# Nanobody variants against a bacterial HEAT repeat domain-containing protein

Target, a bacterial HEAT repeat domain-containing protein: MMQASRNNLWLSKLTKIDLYQLIEEVKAGNSDAIAKATLFVAHESFGLWHNRARAKLCRHFKNHPPARENCDQMIDAVIQRLIDGRFSEQFIDQLSMAIRLDPKRMHAAAIAALTSEKAYVRRYAEQVIHILNSSSKAQLH

Starting nanobody, numbered sequentially along its chain: QLQLVESGGGLVQAGGSMRLSCAASRNTDDDVMGWHRQAPGKQRELVAKILEKYTAYADSVKGRFTISRDNTKNTVYLQMNSLKVEDTAVYYCAAVNTETMPRYWGQGTQVTVSS

Backbone model:
Amino acid sequence: MMQASRNNLWLSKLTKIDLYQLIEEVKAGNSDAIAKATLFVAHESFGLWHNRARAKLCRHFKNHPPARENCDQMIDAVIQRLIDGRFSEQFIDQLSMAIRLDPKRMHAAAIAALTSEKAYVRRYAEQVIHILNSSSKAQLH
Amino acid sequence: QLQLVESGGGLVQAGGSMRLSCAASRNTDDDVMGWHRQAPGKQRELVAKILEKYTAYADSVKGRFTISRDNTKNTVYLQMNSLKVEDTAVYYCAAVNTETMPRYWGQGTQVTVSS
Repeated sequence: MMQASRNNLWLSKLTKIDLYQLIEEVKAGNSDAIAKATLFVAHESFGLWHNRARAKLCRHFKNHPPARENCDQMIDAVIQRLIDGRFSEQFIDQLSMAIRLDPKRMHAAAIAALTSEKAYVRRYAEQVIHILNSSSKAQLH
Repeated sequence: QLQLVESGGGLVQAGGSMRLSCAASRNTDDDVMGWHRQAPGKQRELVAKILEKYTAYADSVKGRFTISRDNTKNTVYLQMNSLKVEDTAVYYCAAVNTETMPRYWGQGTQVTVSS
């Protein structure tokens, strides 16, 4: 798996039409699209529709997980965003995906996030813990 | 049931560097390890934390301090660069087990940054 650079500018050049097409190709099971979507979810990018597209892809991957390496790459990014407090309003779909794909690692990540000095980070961490303490699959909406 | 022993503190000139160590009495792979500091008359504050490969820092130290761990030695480090007088504090190592959630503290090590 290629290591992300600080200058993934091509991801930020993806337009709404590009992202719509990417999502449809992912839903169709296209392996190249799944690899591209993994990079898009796992790395930073700018654009109005980018947060929405990332949320849509995470909702899809929650129910249709790709290969383990893709899952691990996306889960790593979600954990770092949670612990560092570096995320937007539409982060909940990323958390929901990661909780479904790797609940043990997400529990540990939430414990780490509880020490944050930022109240909003602590609230998300508490929500993750609450969902995981429920005895079955959680629904985040 | 977990002992944490800090070392490496002392006196350093502003602009200088220092590395703190925290030796743990058992394996800490499953713990959130961290450094906190307390200046005289102030509340203890988080400086840095590490879980596996994931790290986070207080805004006041980002880019100057680096937390790391060596699991073969059960040791966590805090590399402090570009030190400022306001970094003067007692630095405490902390651990939180991600399964059982008790928190453990070391006894602290004094860091004094002179102008």

All structures and binding outcomes here are computational predictions, and none has been measured.

1. The swap Y54F, in the binder's CDR2, comes out ahead in the prediction. Y54 hydrogen-bonds to target D76 and R105 and lies against D76, I79, Q80 and I83 on a target helix. F54 gives up those bonds and the I83 contact but keeps the remaining packing. Elsewhere, binder L46 meets target T115, and binder E52 forms a salt bridge with target R105. The hydroxyl seems dispensable, perhaps because its bonds only repay the cost of shedding water. This mutant becomes the parent sequence.

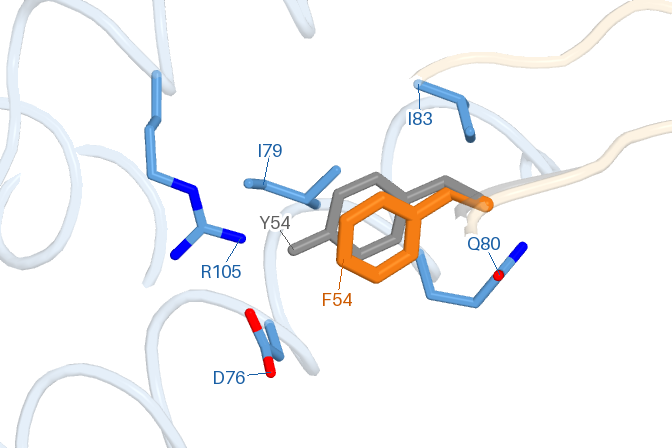
Y54F beside target D76, I79, Q80, I83 and R105, with the old side chain gray, the new one orange and target residues blue. Each close-up shows one of several predicted models, with close polar atoms joined by dashes; the discussion ignores those that don't recur across predictions.

2. Combining M33L, E52D, F54Y and M101G gives a predicted loss. Y54 recovers its hydrogen bonds, but the shorter D52 drops the salt bridge to target R105, and G101 in CDR3 has no side chain to cover target I111. Binder V96 also leaves I111, while position 33 makes no lasting contact in either form. No single swap can be blamed.

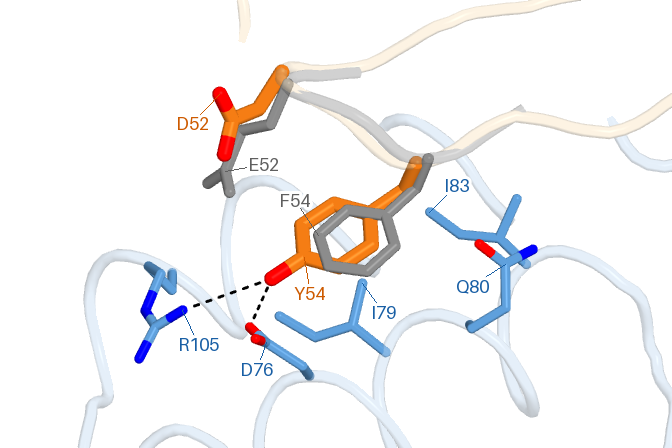
F54Y and E52D with target D76, I79, Q80, I83 and R105.

3. V32W, in CDR1, is predicted to be severely damaging. V32 sits against target I111 and A112, whereas the mutant cannot be placed reliably on the target. A plausible inference is that tryptophan is too bulky for a site so close to the helix.

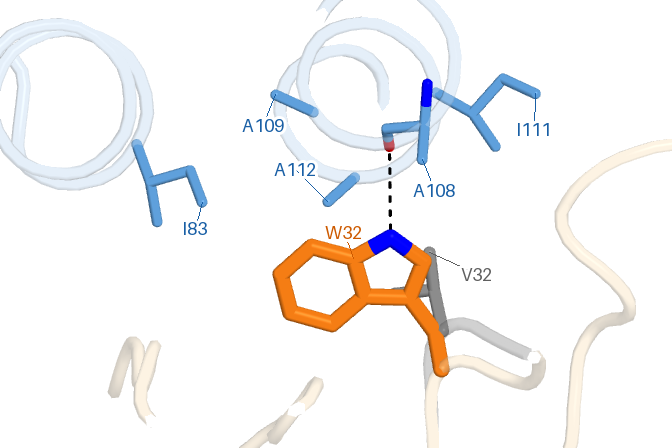
V32W with target I83, A108, A109, I111 and A112.

4. The mutant carrying K49L and T98S comes out behind in the prediction. In CDR2, K49 hydrogen-bonds to target T115 and the backbone of A112; leucine touches both but has no donor group. In CDR3, S98 only grazes the target, losing threonine's backbone hydrogen bond to H107 and its packing against A108. Binder L51 shifts from target A112 to A109, and binder T55 loses its backbone bond to target Q80. The missing polar contacts may explain the result, though the swaps are not separated.

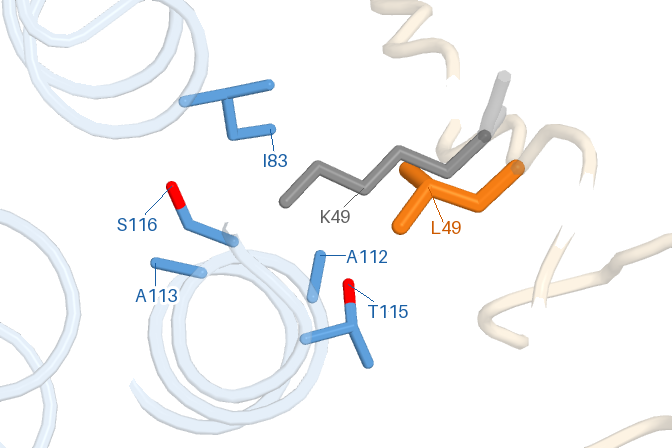
K49L with target I83, A112, A113, T115 and S116.

5. M101R with P102E, both in CDR3, yields a predicted gain. R101 rests on target I111 as methionine does, which arginine's long aliphatic stem allows, and neither residue at binder position 102 holds a steady contact. These contacts do not explain the improvement. Both swaps enter the parent sequence.

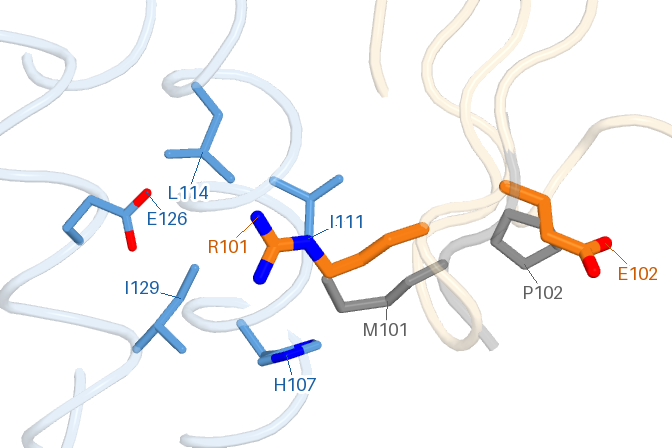
M101R and P102E near target H107, I111, L114, E126 and I129.

6. Pairing V32M with K49H produces a large predicted loss. M32 keeps target A112 but loses I111. H49 still hydrogen-bonds to target T115, yet lies against A112 without bonding to its backbone, and binder A56 comes away from target I83. Either valine's compact shape or lysine's reach, or both, may be needed here.

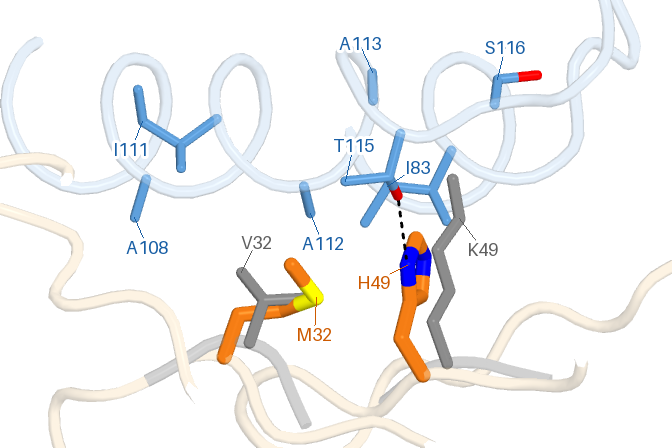
K49H and V32M with target residues including I111, A112 and T115.

7. E52D alone is predicted to be tolerated, with no clear change. Aspartate, one methylene shorter, loses the salt bridge to target R105, which suggests that this pairing contributes little. The parent sequence keeps E52.

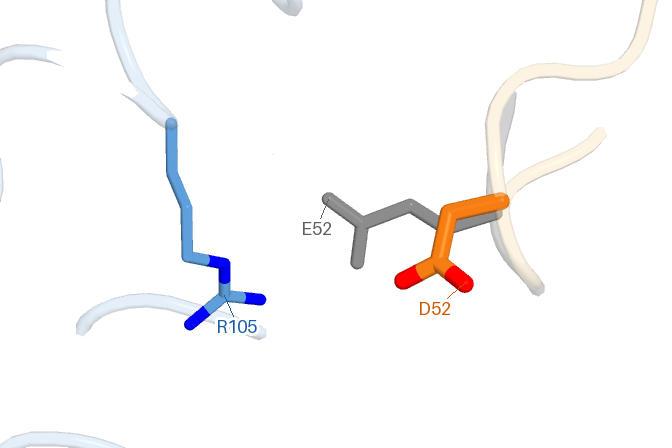
E52D beside target R105.

8. With F54T, the binder falls far behind in the prediction. T54 contacts target I79, Q80 and I83 but no longer D76, and binder A56 loses its hold on I83. A small branched side chain probably cannot replace the broad face that a phenyl ring lays on this helix.

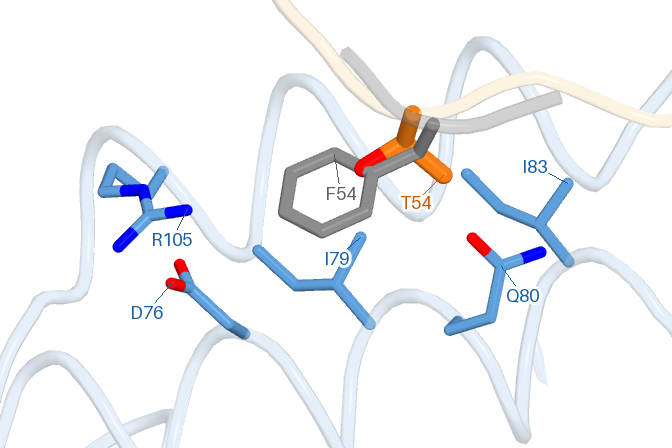
F54T with target D76, I79, Q80, I83 and R105.

9. V32I, F54N, T55H and R101I together are predicted to be highly damaging. In the parent sequence, these positions engage target D76, I79 and Q80 as well as I111 and A112. No dependable bound arrangement emerges for the mutant, so the loss cannot be traced to a particular contact or swap.

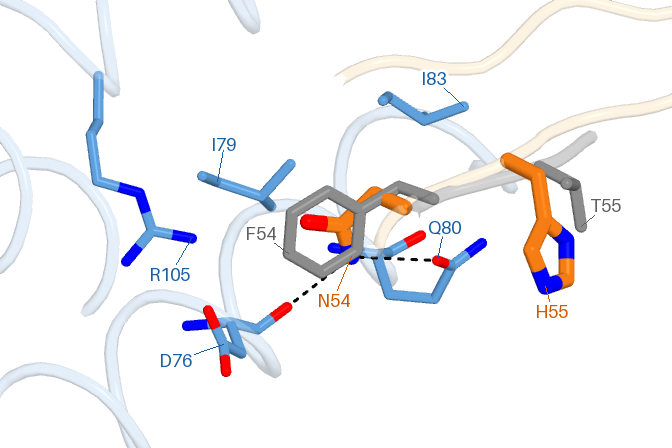
F54N and T55H near target D76, I79, Q80, I83 and R105.

10. F54Y plus R101G brings a large predicted loss. Tyrosine restores the hydrogen bonds to target D76 and R105 and the contact with I83. Glycine, however, removes the packing on target I111, and binder V32 also loses that residue. Uncovering this hydrophobic side chain is a likely cost, although the tyrosine may share responsibility.

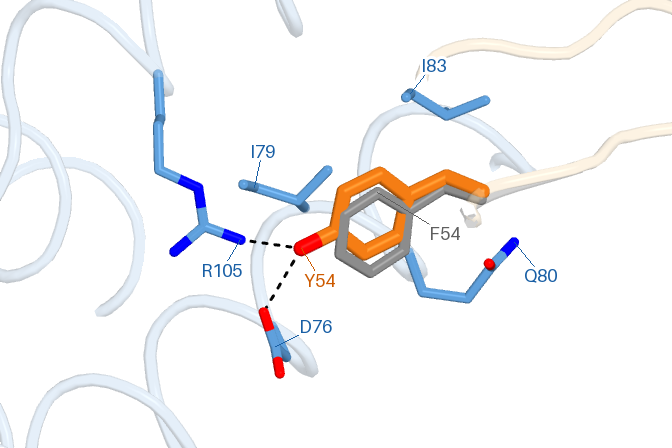
F54Y with target D76, I79, Q80, I83 and R105.

11. The single CDR2 swap K53Y comes out far behind in the prediction. K53 forms a salt bridge with target D76, while the uncharged tyrosine finds no stable partner. A positive charge facing this aspartate therefore appears important.

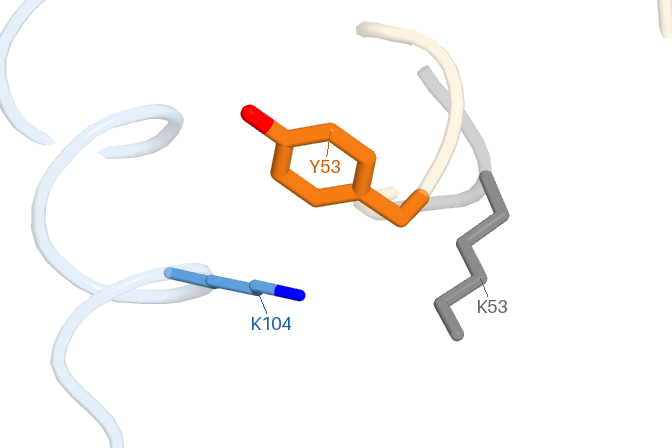
K53Y with target K104, the old binder superimposed on the new pose.

12. The combination of D29S, E52W, N97L and T98V is predicted to be advantageous. W52 trades the salt bridge for packing against target R105 and A108. V98 loses the backbone hydrogen bond to target H107 but keeps A108 and adds I111. Binder S29 and L97 make no persistent contact, and binder D59 is no longer close to the like-charged target E117. More nonpolar contact and less repulsion could both help, but no swap is isolated. All four join the parent sequence.

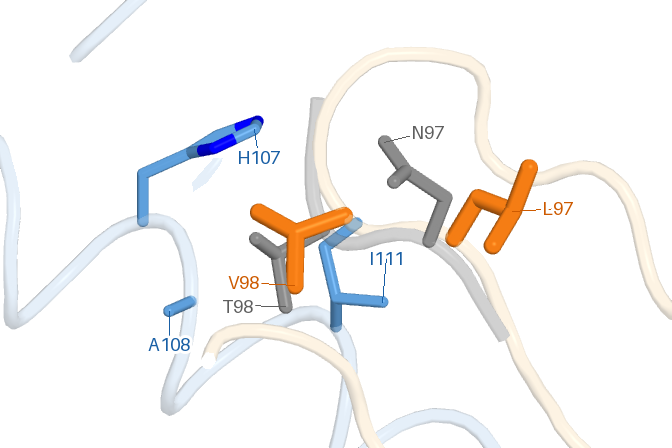
T98V and N97L beside target H107, A108 and I111.

13. R101H leaves the prediction essentially level. In the current parent sequence, R101 both covers target I111 and forms a salt bridge with target E126. Histidine stays on I111 and exchanges the bridge for a hydrogen bond to target H107. The packing may matter more than the choice of polar partner. R101 is retained.

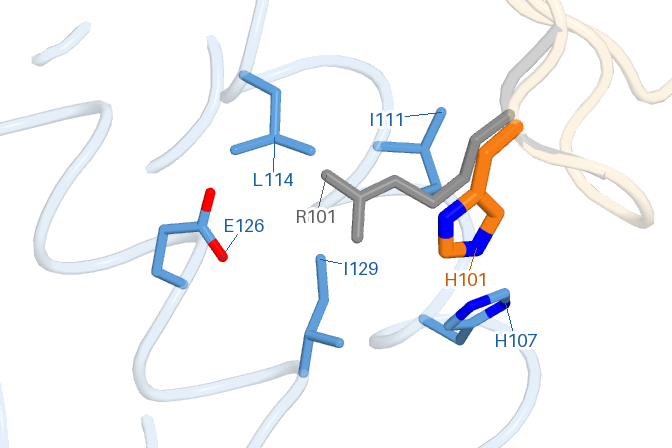
R101H with target H107, I111, L114, E126 and I129.

14. A56L with V98Y results in a large predicted loss. A56 fits against target I83, whereas the larger leucine only brushes I83 and D84. Y98 lies on target H107 and A108 and hydrogen-bonds to H107, but gives up I111. One or both positions may have little room for extra bulk.

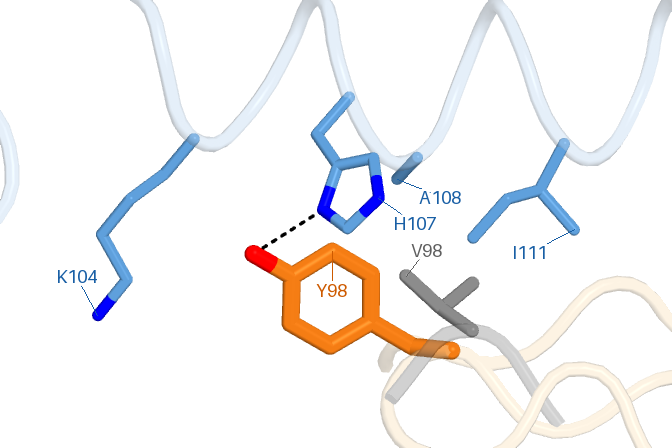
V98Y near target K104, H107, A108 and I111.

15. The mutant with L51V, A56G, Y57W and R103H comes out behind in the prediction. Binder L51 spans target I83, A108 and A112, which the shorter valine scarcely reaches, and G56 likewise retains only a faint touch on I83. Binder positions 57 and 103 lose marginal contacts with target D84 and T115, respectively, while binder K49 adds packing on A112. Thinner hydrophobic contact from CDR2 is a reasonable, though unproven, cause.

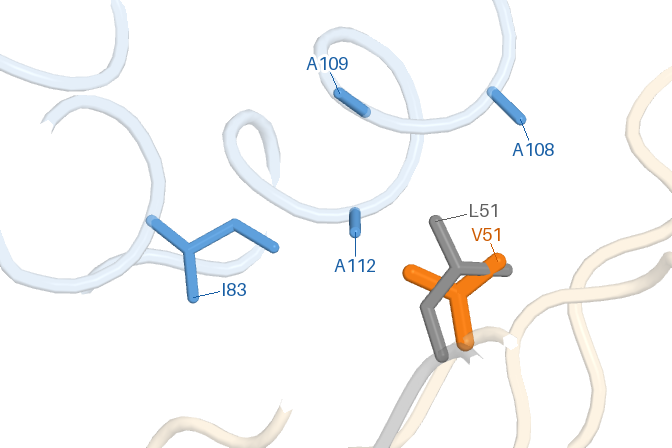
L51V with target I83, A108, A109 and A112.

16. V32M and F54Q together are predicted to be strongly damaging. M32 contacts target A112 and T115 instead of I111 and A112. Q54 stays against target I79 and Q80 but replaces packing on D76 with a hydrogen bond to its backbone. Binder K49 loses its bond to the target A112 backbone, binder L51 moves from A112 to A109, and binder W52 picks up target I79. Both mutants containing M32 lose the I111 contact at that position and the A112 backbone bond, hinting that methionine disturbs the fit, but it is never tested alone.

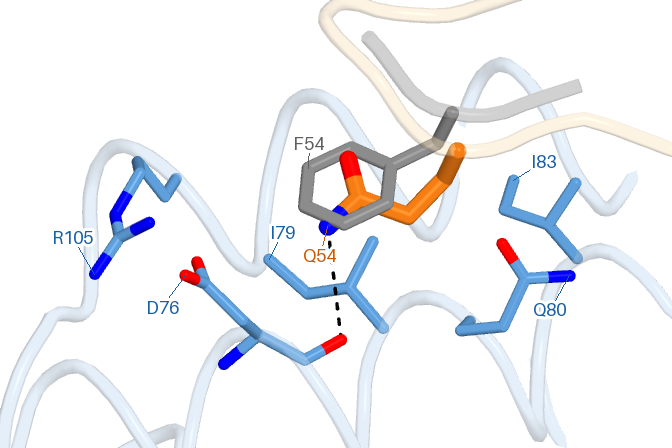
F54Q beside target D76, I79, Q80, I83 and R105.

17. F54Y by itself is predicted to be neutral. Tyrosine again adds hydrogen bonds to target D76 and R105 and packing on I83, without a net benefit. The advantage of phenylalanine in the first mutant thus seems to depend on the surrounding sequence. The parent sequence keeps F54.

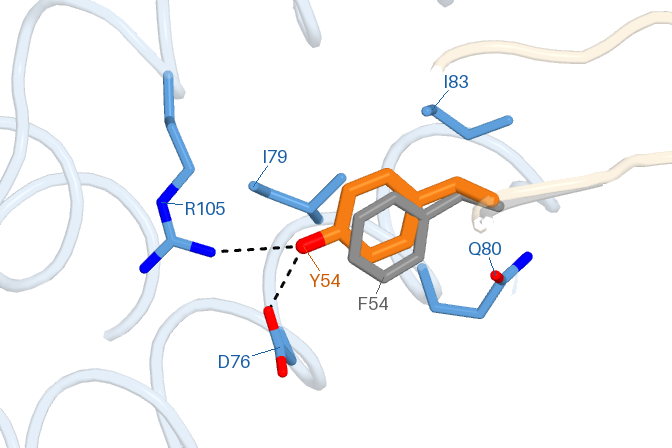
F54Y near target D76, I79, Q80, I83 and R105.

18. F54W combined with R103S falls far behind in the prediction. W54 keeps target D76, I79 and Q80 and adds I83, while S103 loses only a glancing contact with target T115. The contacts do not account for so large a loss, and either swap could be responsible.

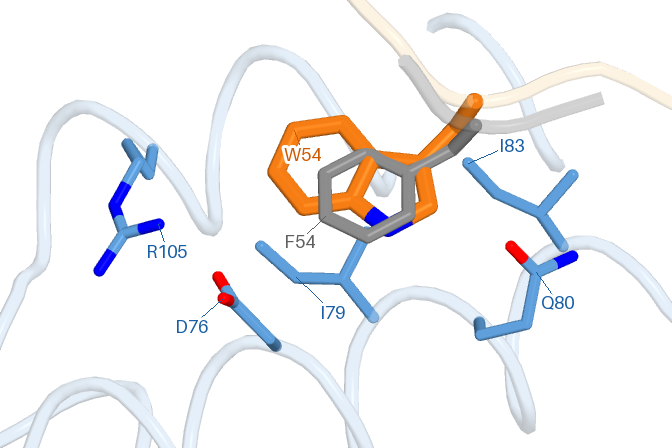
F54W with target D76, I79, Q80, I83 and R105.

The best design overall is mutant 12, which comes out far ahead of the start in the prediction and carries D29S, E52W, Y54F, N97L, T98V, M101R and P102E.

Its sequence is: QLQLVESGGGLVQAGGSMRLSCAASRNTSDDVMGWHRQAPGKQRELVAKILWKFTAYADSVKGRFTISRDNTKNTVYLQMNSLKVEDTAVYYCAAVLVETRERYWGQGTQVTVSS

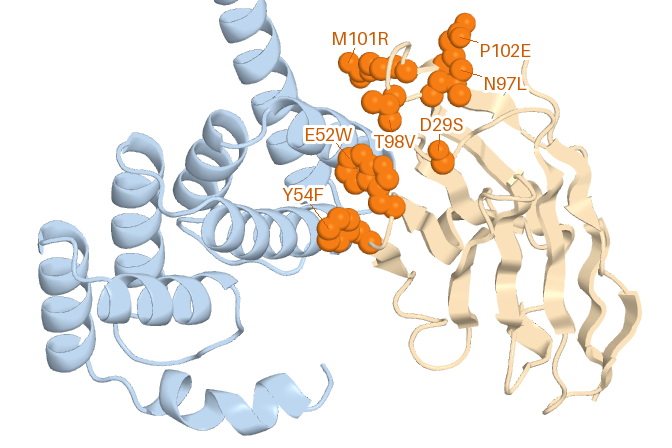
The whole final complex, with the target pale blue, the binder pale orange and side chains that differ from the start as orange spheres.

Against this target, the predictions favor closely fitted nonpolar contact on two helical stretches, supported by a few polar anchors. Along target D76 to I83, they favor lysine at binder position 53 to pair with D76, a small alanine at 56 against I83, and a six-membered aromatic ring at 54, where phenylalanine matches or beats tyrosine. Binder T55 adds a backbone hydrogen bond to target Q80, and binder L51 bridges the two stretches.

Along target R105 to T115, the favored binder surrounds I111 with compact valines at 32, 96 and 98, plus a side chain at 101 that can rest on it, such as arginine or histidine. Binder K49 supplies hydrogen bonds to target T115 and the A112 backbone, binder W52 lies over target R105 and A108, and framework L46 meets the target loop at E117.

The predictions argue most directly against tryptophan at binder position 32, tyrosine at 53 and threonine at 54. Combined swaps also caution against methionine at 32, glycine at 101, replacing K49, shortening L51, or placing bulky residues at 56 and 98. An added hydrogen bond or salt bridge does not by itself ensure better predicted binding.